# Editing a nanobody against a DUF448 protein

The target, a DUF448 domain-containing protein from Actinomycetota, possibly just one domain: MAALVIRTCIGCRKRACAAQLVRVATVTRGGAMFAVPDVARRLPGRGAWLHSDLSCLALAERRRVFGRALGCIGPIDIGPIQEHYATQHVVTQHG

The starting nanobody, our binder: QVQLQESGGGLVQAGGSLRLSCAASGSIRDVLMATWYRQAPGKQREWVATMVRDGTTRYASSVEGRFTLSRDNAKNTVYLQMNSLKPEDTAVYYCNLLSLKGSYWGQGTQVTVSS

Predicted structure:
């Protein structure tokens, strides 16, 4: 039996199996910090977890939680996460 | 698994131009970021330029206005056009592609700019 890993979604704050969540990690390029989807779960650093539901992304954006959740001081560009959600699905609620 | 092949390096006189290519073995439409780095002997690796998936580009101040990053999704290739080259641009240039499946590096291509 595979071990279950439980994480808290940074959008809705509900706990879920990590397999049901998108891992968000940081990448630095030229001094700029980006929040990126880490689908392969291979990027280093403190990650954050988010339901694949657009409503959870919207909550995380509105509450501006990405920086603190990822352990970043200063601005973080969430464009890559926004684009990932826009290209993957249109969902108004997670199940 | 994506494999990268860099090419286009060589010896060029100051003021000249080169175009570096980073050819991927698979589709690059899902690449989140394409980045060029360079490293001169005995120095730390230096960030040169990054293209985010939406086409937005950022450049190091030392190359801005001289280098242009672009991509051709049909050929699965990212390009770095280098104009007005200077001796201080001499380095091994590395391409990095960050995709949904992971981060991939090429082997590097040597650029040598003579005065």
């Amino acid at each position: 039996m595979a071990a279950l890993v439980i994480r808290t979604c940074i959008g809705c704050r509900k706990r879920a199996c990590a397999a049901q969540l998108v891992r968000v990690a940081t990448v630095t390029r030229g001094g700029a910090m980006f929040a990126v989807p880490d689908v392969a779960r291979r990027l280093p650093g403190r990650g954050a977890w988010l339901h694949s539901d657009l409503s959870c992304l919207a909550l995380a954006e509105r509450r501006r939680v990405f920086g603190r959740a990822l352990g970043c001081i200063g601005p973080i560009d969430i464009g890559p996460i926004q684009e990932h959600y826009a290209t993957q699905h249109v969902v108004t609620q997670h199940g | 698994q994506v494999q990268l092949q860099e090419s286009g390096g060589g010896l060029v006189q100051a003021g000249g131009s080169l175009r570096l290519s980073c050819a991927a073995s698979g589709s690059i439409r899902d690449v989140l970021m394409a980045t060029w780095y360079r490293q001169a002997p005995g120095k730390q690796r230096e960030w040169v330029a990054t293209m985010v998936r939406d086409g937005t580009t950022r450049y190091a101040s030392s190359v801005e206005g001289r280098f242009t990053l672009s991509r051709d999704n049909a050929k699965n290739t990212v390009y770095l056009q280098m104009n007005s080259l200077k001796p201080e641009d001499t380095a091994v240039y590395y391409c990095n592609l960050l995709s949904l499946k992971g981060s991939y590096w090429g082997q590097g291509t040597q650029v040598t700019v003579s005065s």

Numbering runs sequentially along each chain, without an antibody scheme. The site on the target spanned strand residues V27, R29, F34, V36 and P37, neighbouring loops, and a helix carrying P80, E83 and H84. All structures were computed, and each outcome came from comparing predicted interfaces rather than from a measurement.

## 1. M33→Y + T35→W

We began in CDR1, where M33 rested on the target's F34 and T35 hydrogen-bonded to its R29. The variant ranked lower than the start and could not be placed reliably. Two aromatic rings may have crowded the strands.

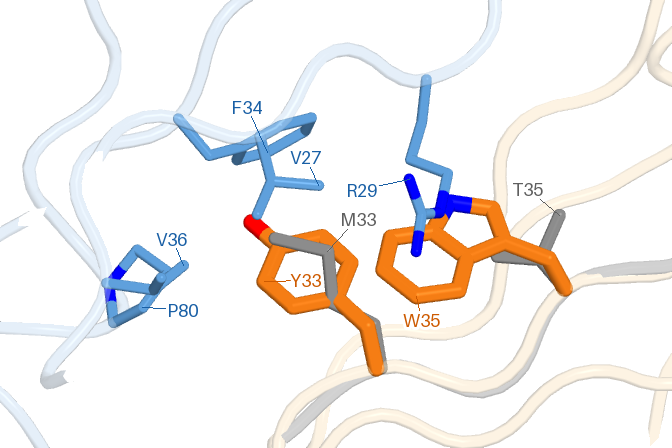
M33→Y + T35→W overlaid on the earlier pose near V27, R29 and F34, with old side chains gray, new ones orange and target residues blue. These views use one predicted model apiece and draw its polar contacts as dashes; the text follows the consensus of the predictions, so the two can differ.

## 2. L32→W + R58→Y

The binder's L32, in CDR1, touched the target's P37, while R58, in CDR2, touched the target's A32. This pair was predicted to diminish binding. Its pose was uncertain, leaving added bulk and lost charge as possible causes.

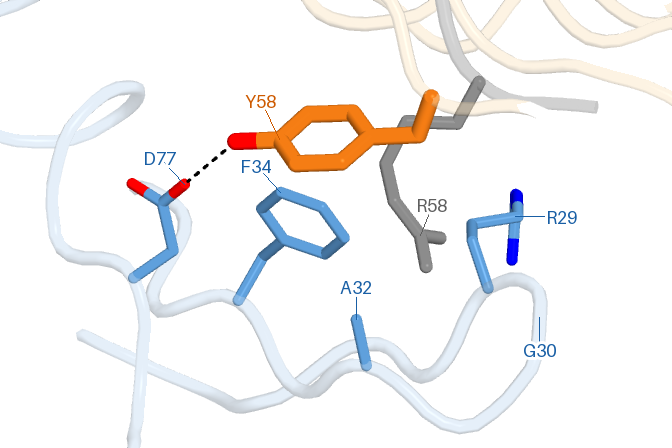
R58→Y beside the target's A32, F34 and D77.

## 3. L100→Y + G102→N

In CDR3, L100 nestled among the target's P37, V39 and H84, and G102 had no lasting contact. The result ranked lower, with no dependable pose. Perhaps tyrosine was too large for that niche.

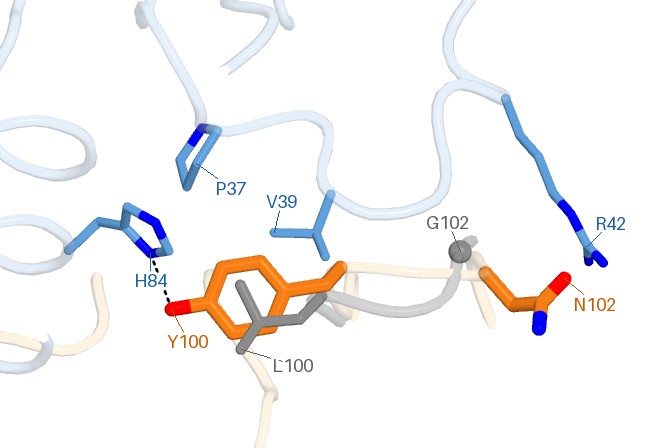
L100→Y + G102→N near the target's P37, V39, R42 and H84.

## 4. V52→I + N96→E

V52 in CDR2 leaned on the target's F34, and N96 in CDR3 hydrogen-bonded to its R29. These edits were predicted to boost binding and were carried forward as the running best.

I52 kept the F34 contact, and E96 formed a salt bridge with R29. The binder's M33 also reached the target's V27, although T35 lost its hydrogen bond to R29. A carboxylate suits arginine's positive charge, and isoleucine offers an aromatic ring more nonpolar surface, so either edit could have helped.

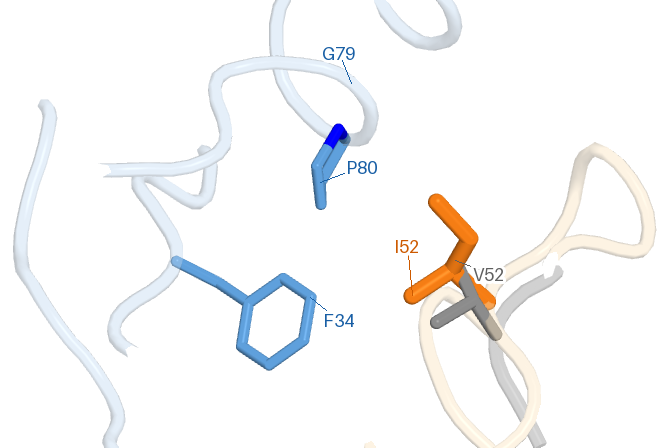
V52→I beside the target's F34, G79 and P80.

## 5. R53→K + L100→A

R53 in CDR2 only grazed the target's E83 and T87, while L100 sat against its P37, V39 and H84. The variant ranked about level with the running best and was not kept.

K53 touched E83 and hydrogen-bonded to T87. A100 gave up H84 but retained P37 and V39, adding a backbone-to-backbone hydrogen bond with V39. The binder's L32, M33 and L98 picked up the target's H84, P80 and V36, respectively. A closer fit may have offset the lost leucine surface.

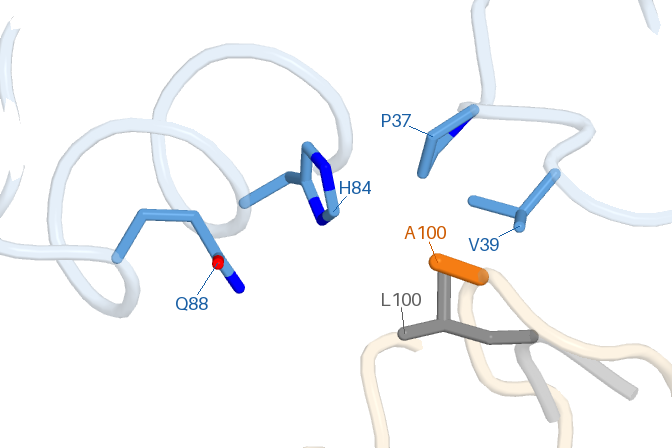
L100→A near the target's P37, V39 and H84.

## 6. R58→Y + K101→D

By now R58 lay across the target's A32 and F34 and formed a salt bridge with its D77. K101 in CDR3 brushed the target's R42. Predicted binding diminished sharply, and no clear pose emerged. Tyrosine cannot form that salt bridge, though the aspartate may also have mattered.

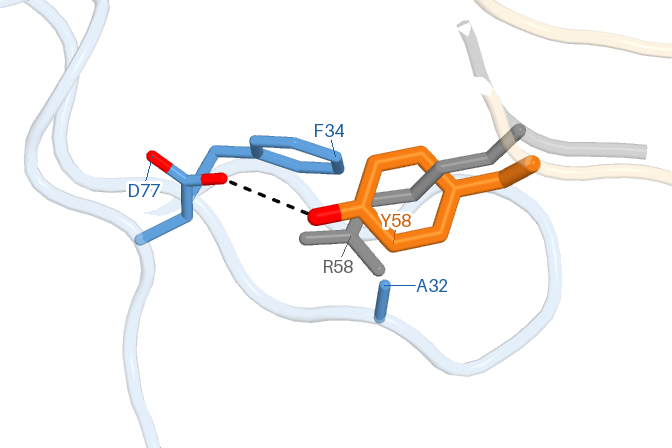
R58→Y with the target's A32, F34 and D77.

## 7. R53→K + R58→K

Both CDR2 arginines faced target acids, R53 loosely at E83 and R58 in its bridge to D77. Predicted binding was essentially unchanged, and the running best stayed. K53 touched E83, while K58 kept the target's A32 and F34 but lost the bridge. That bridge therefore seemed dispensable, at least with a long, positive side chain in place.

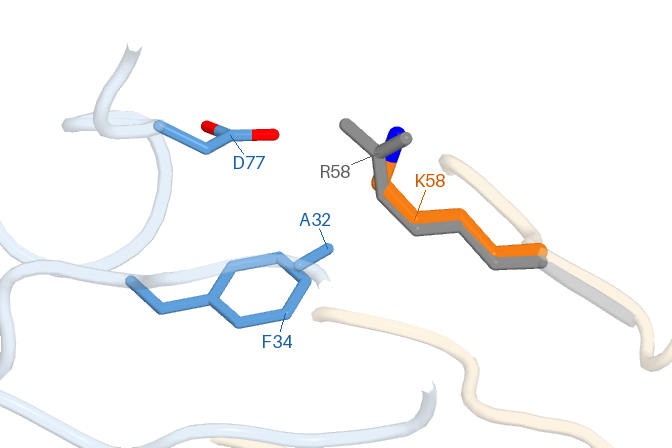
R58→K next to the target's A32, F34 and D77.

## 8. T50→V + L100→Q

T50 in CDR2 lay against the target's R29, and L100 occupied the niche by its P37 and V39. This variant ranked far lower and had no trustworthy placement. Losing a hydroxyl beside arginine, or bringing an amide against nonpolar residues, could each have been costly.

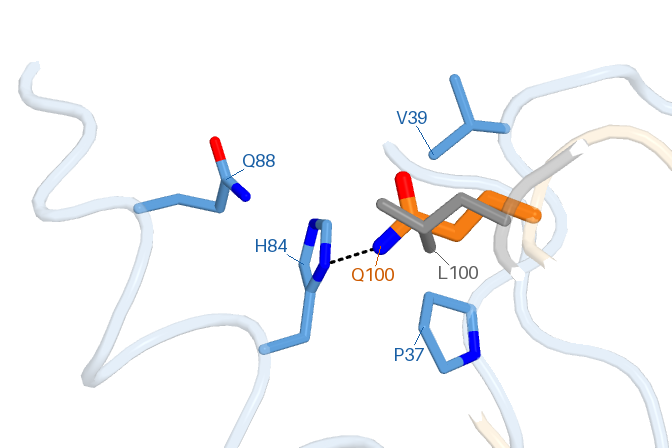
L100→Q near the target's P37, V39 and H84.

## 9. L32→E + M33→L

In CDR1, L32 met the target's P37, and M33 spanned its V27, R29 and F34. The edits were predicted to diminish binding greatly. The pose was unresolved, but glutamate is a poor partner for proline's nonpolar ring, and leucine lacks methionine's flexible reach.

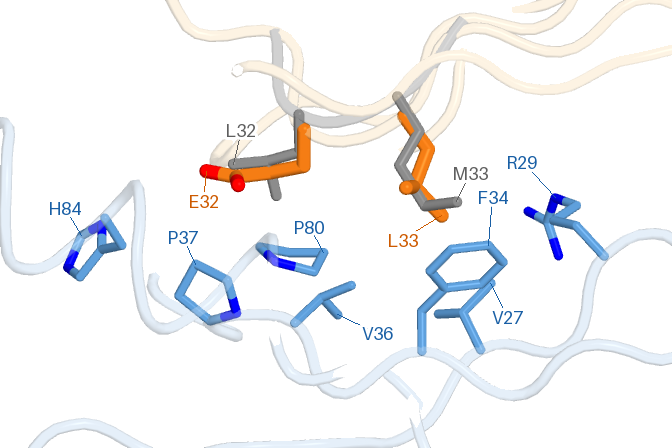
L32→E + M33→L near the target's V27, R29, F34 and P37.

## 10. T35→W + T50→L

These threonines, in CDR1 and CDR2, both touched the target's R29. Replacing them ranked far lower, with no settled pose. Larger side chains plausibly left the arginine too little room.

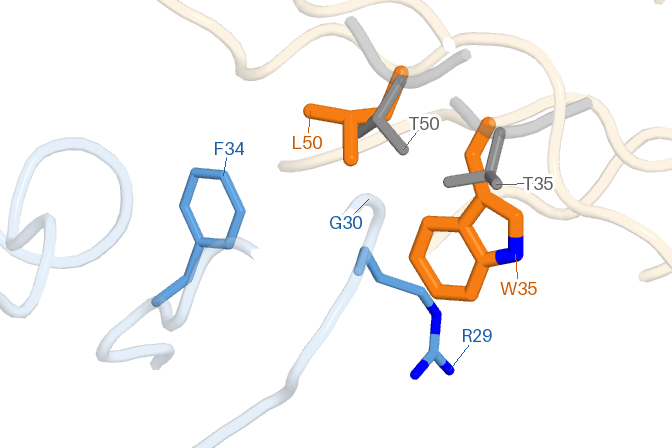
T35→W + T50→L around the target's R29, G30 and F34.

## 11. T50→I + D54→H

Within CDR2, T50 flanked the target's R29, and D54 skimmed its E83. Predicted binding diminished steeply, and the placement was unreliable. Valine, leucine and isoleucine all lack T50's hydroxyl, hinting that polarity mattered, but each had come with another edit.

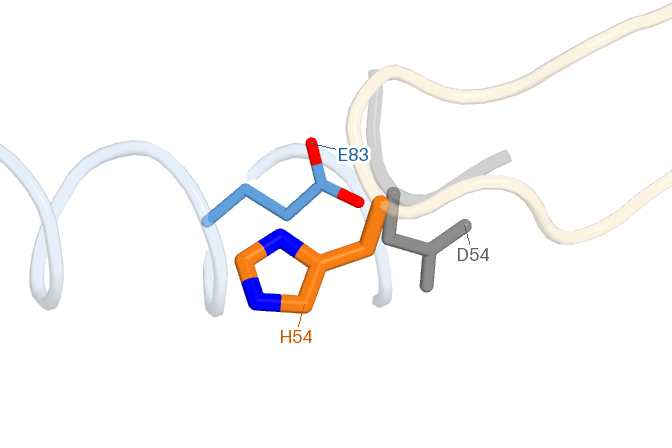
D54→H beside the target's E83.

## 12. L32→I + R58→E

The binder's L32 rested on the target's P37, and R58 paired with its D77. The variant ranked far below the running best, without a credible pose. Glutamate would face a like charge at D77, and isoleucine's different branching may have fitted P37 less well.

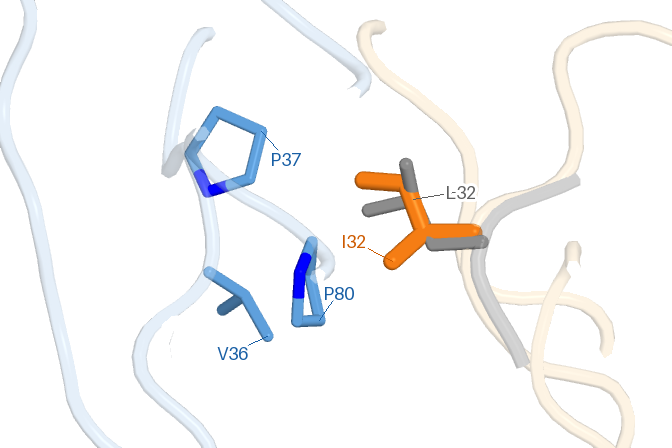
L32→I near the target's V36, P37 and P80.

## 13. R53→E + L98→I

R53 lightly touched the target's E83 and T87, while L98 in CDR3 contacted its V27. A large drop in binding was predicted, and the pose was in doubt. Repulsion from E83 would fit the earlier tolerance of lysine at 53, though the isoleucine could share responsibility.

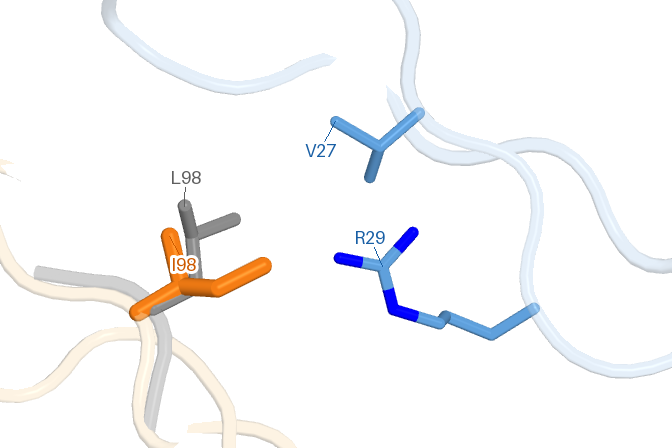
L98→I overlaid on the earlier pose, by the target's V27 and R29.

## 14. E96→I + L98→R

In CDR3, E96 held the salt bridge to the target's R29, and L98 touched its V27. This pair ranked much lower and gave no reliable complex. Removing the acid while adding a positive charge probably made the surface unwelcoming to R29.

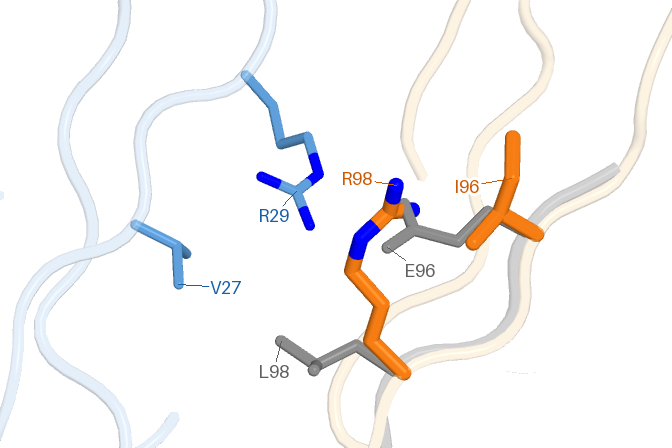
E96→I + L98→R overlaid on the earlier pose, by the target's V27 and R29.

## 15. T35→S + L100→F

T35 adjoined the target's R29, and L100 contacted its P37, V39 and H84. The edits were predicted to diminish binding, leaving the pose uncertain. Like tyrosine, phenylalanine may have overfilled the niche, while serine lacked threonine's methyl group.

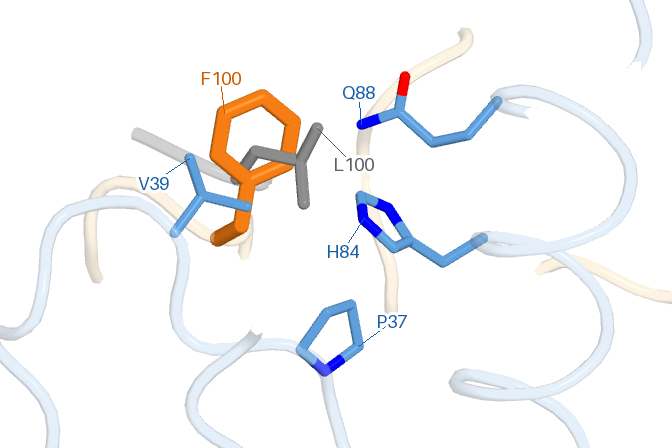
L100→F near the target's P37, V39 and H84.

## 16. D54→W + L100→I

D54 made only glancing contact with the target's E83, whereas L100 sat against its P37, V39 and H84. The variant ranked lower and could not be positioned with confidence. The contacts did not explain why.

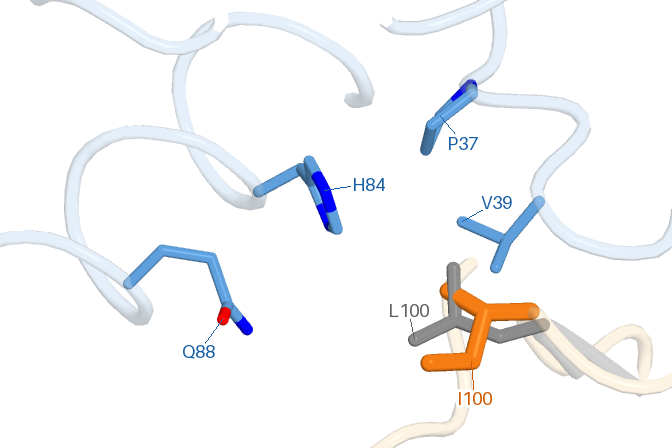
L100→I with the target's P37, V39 and H84.

## 17. L98→Y + L100→A

Both leucines belonged to CDR3, L98 touching the target's V27 and L100 its P37, V39 and H84. Together the edits were predicted to boost binding greatly, and the variant became the running best.

Y98 lay against the target's V36 and L43 and hydrogen-bonded to the backbone of P37. A100 again touched P37 and V39 and made its backbone hydrogen bond with V39. In CDR1, L32 gained the target's E83 and H84, and M33 gained P80.

Tyrosine suits a nonpolar patch edged by exposed backbone, and alanine may have let the loop draw closer. A100 had brought no net gain alongside K53, but Y98 was never tried alone, so the credit belonged to the pair.

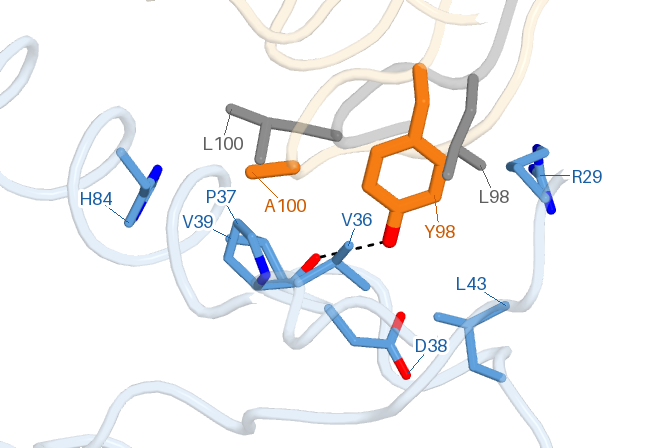
L98→Y + L100→A among the target's V36, P37, V39 and L43.

## 18. D54→S + Y98→R

D54 in CDR2 now pressed against the target's E83, like charge beside like. Y98 touched the target's V36 and L43 and bonded to the P37 backbone. The variant ranked far lower, with no convincing pose. Any relief of repulsion was probably outweighed by exchanging the aromatic ring for a positive charge near the target's R29.

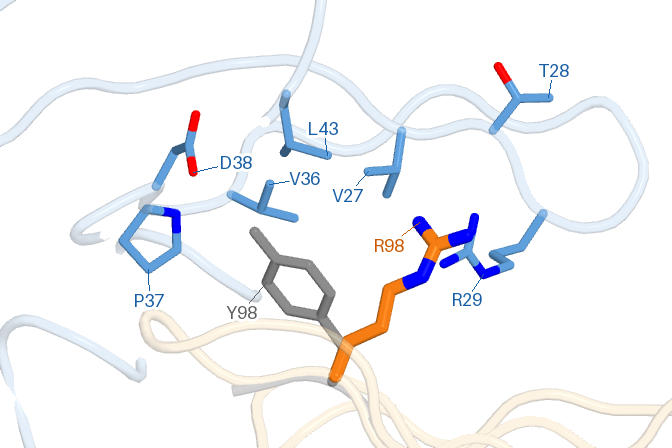
Y98→R overlaid on the earlier pose, near the target's R29, V36, P37 and L43.

## What the predictions favor

The best design overall was variant 17, carrying V52→I + N96→E + L98→Y + L100→A. It ranked far higher than the start and had a confidently predicted interface.

Its sequence: QVQLQESGGGLVQAGGSLRLSCAASGSIRDVLMATWYRQAPGKQREWVATMIRDGTTRYASSVEGRFTLSRDNAKNTVYLQMNSLKPEDTAVYYCELYSAKGSYWGQGTQVTVSS

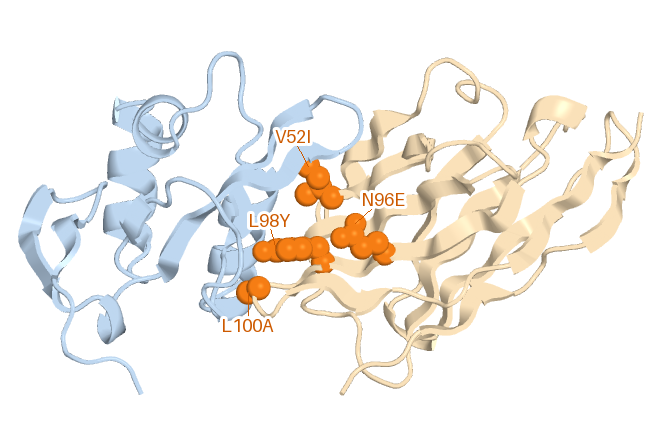
The final complex, with the target pale blue, the binder pale orange and side chains differing from the start as orange spheres.

The predictions favor an acid at binder position 96 to meet the target's R29, flanked by the small, polar T35 and T50 and the framework's Y37 and W47. They favor nonpolar side chains at binder positions 32, 33 and 52, here leucine, methionine and isoleucine, to cover the target's P37, F34 and P80.

In CDR3, they favor tyrosine at 98 with alanine at 100, combining nonpolar contact with hydrogen bonds to the target's backbone at P37 and V39. At binder positions 53 and 58, facing the target's E83 and D77, either arginine or lysine appeared acceptable.

They argue against bulk at binder positions 35 and 50, aromatic rings at 100, arginine at 98, and acids at 53 or 58. Because every variant paired its edits, these single-position preferences remain inferences, and whether any of the designs really binds is unknown.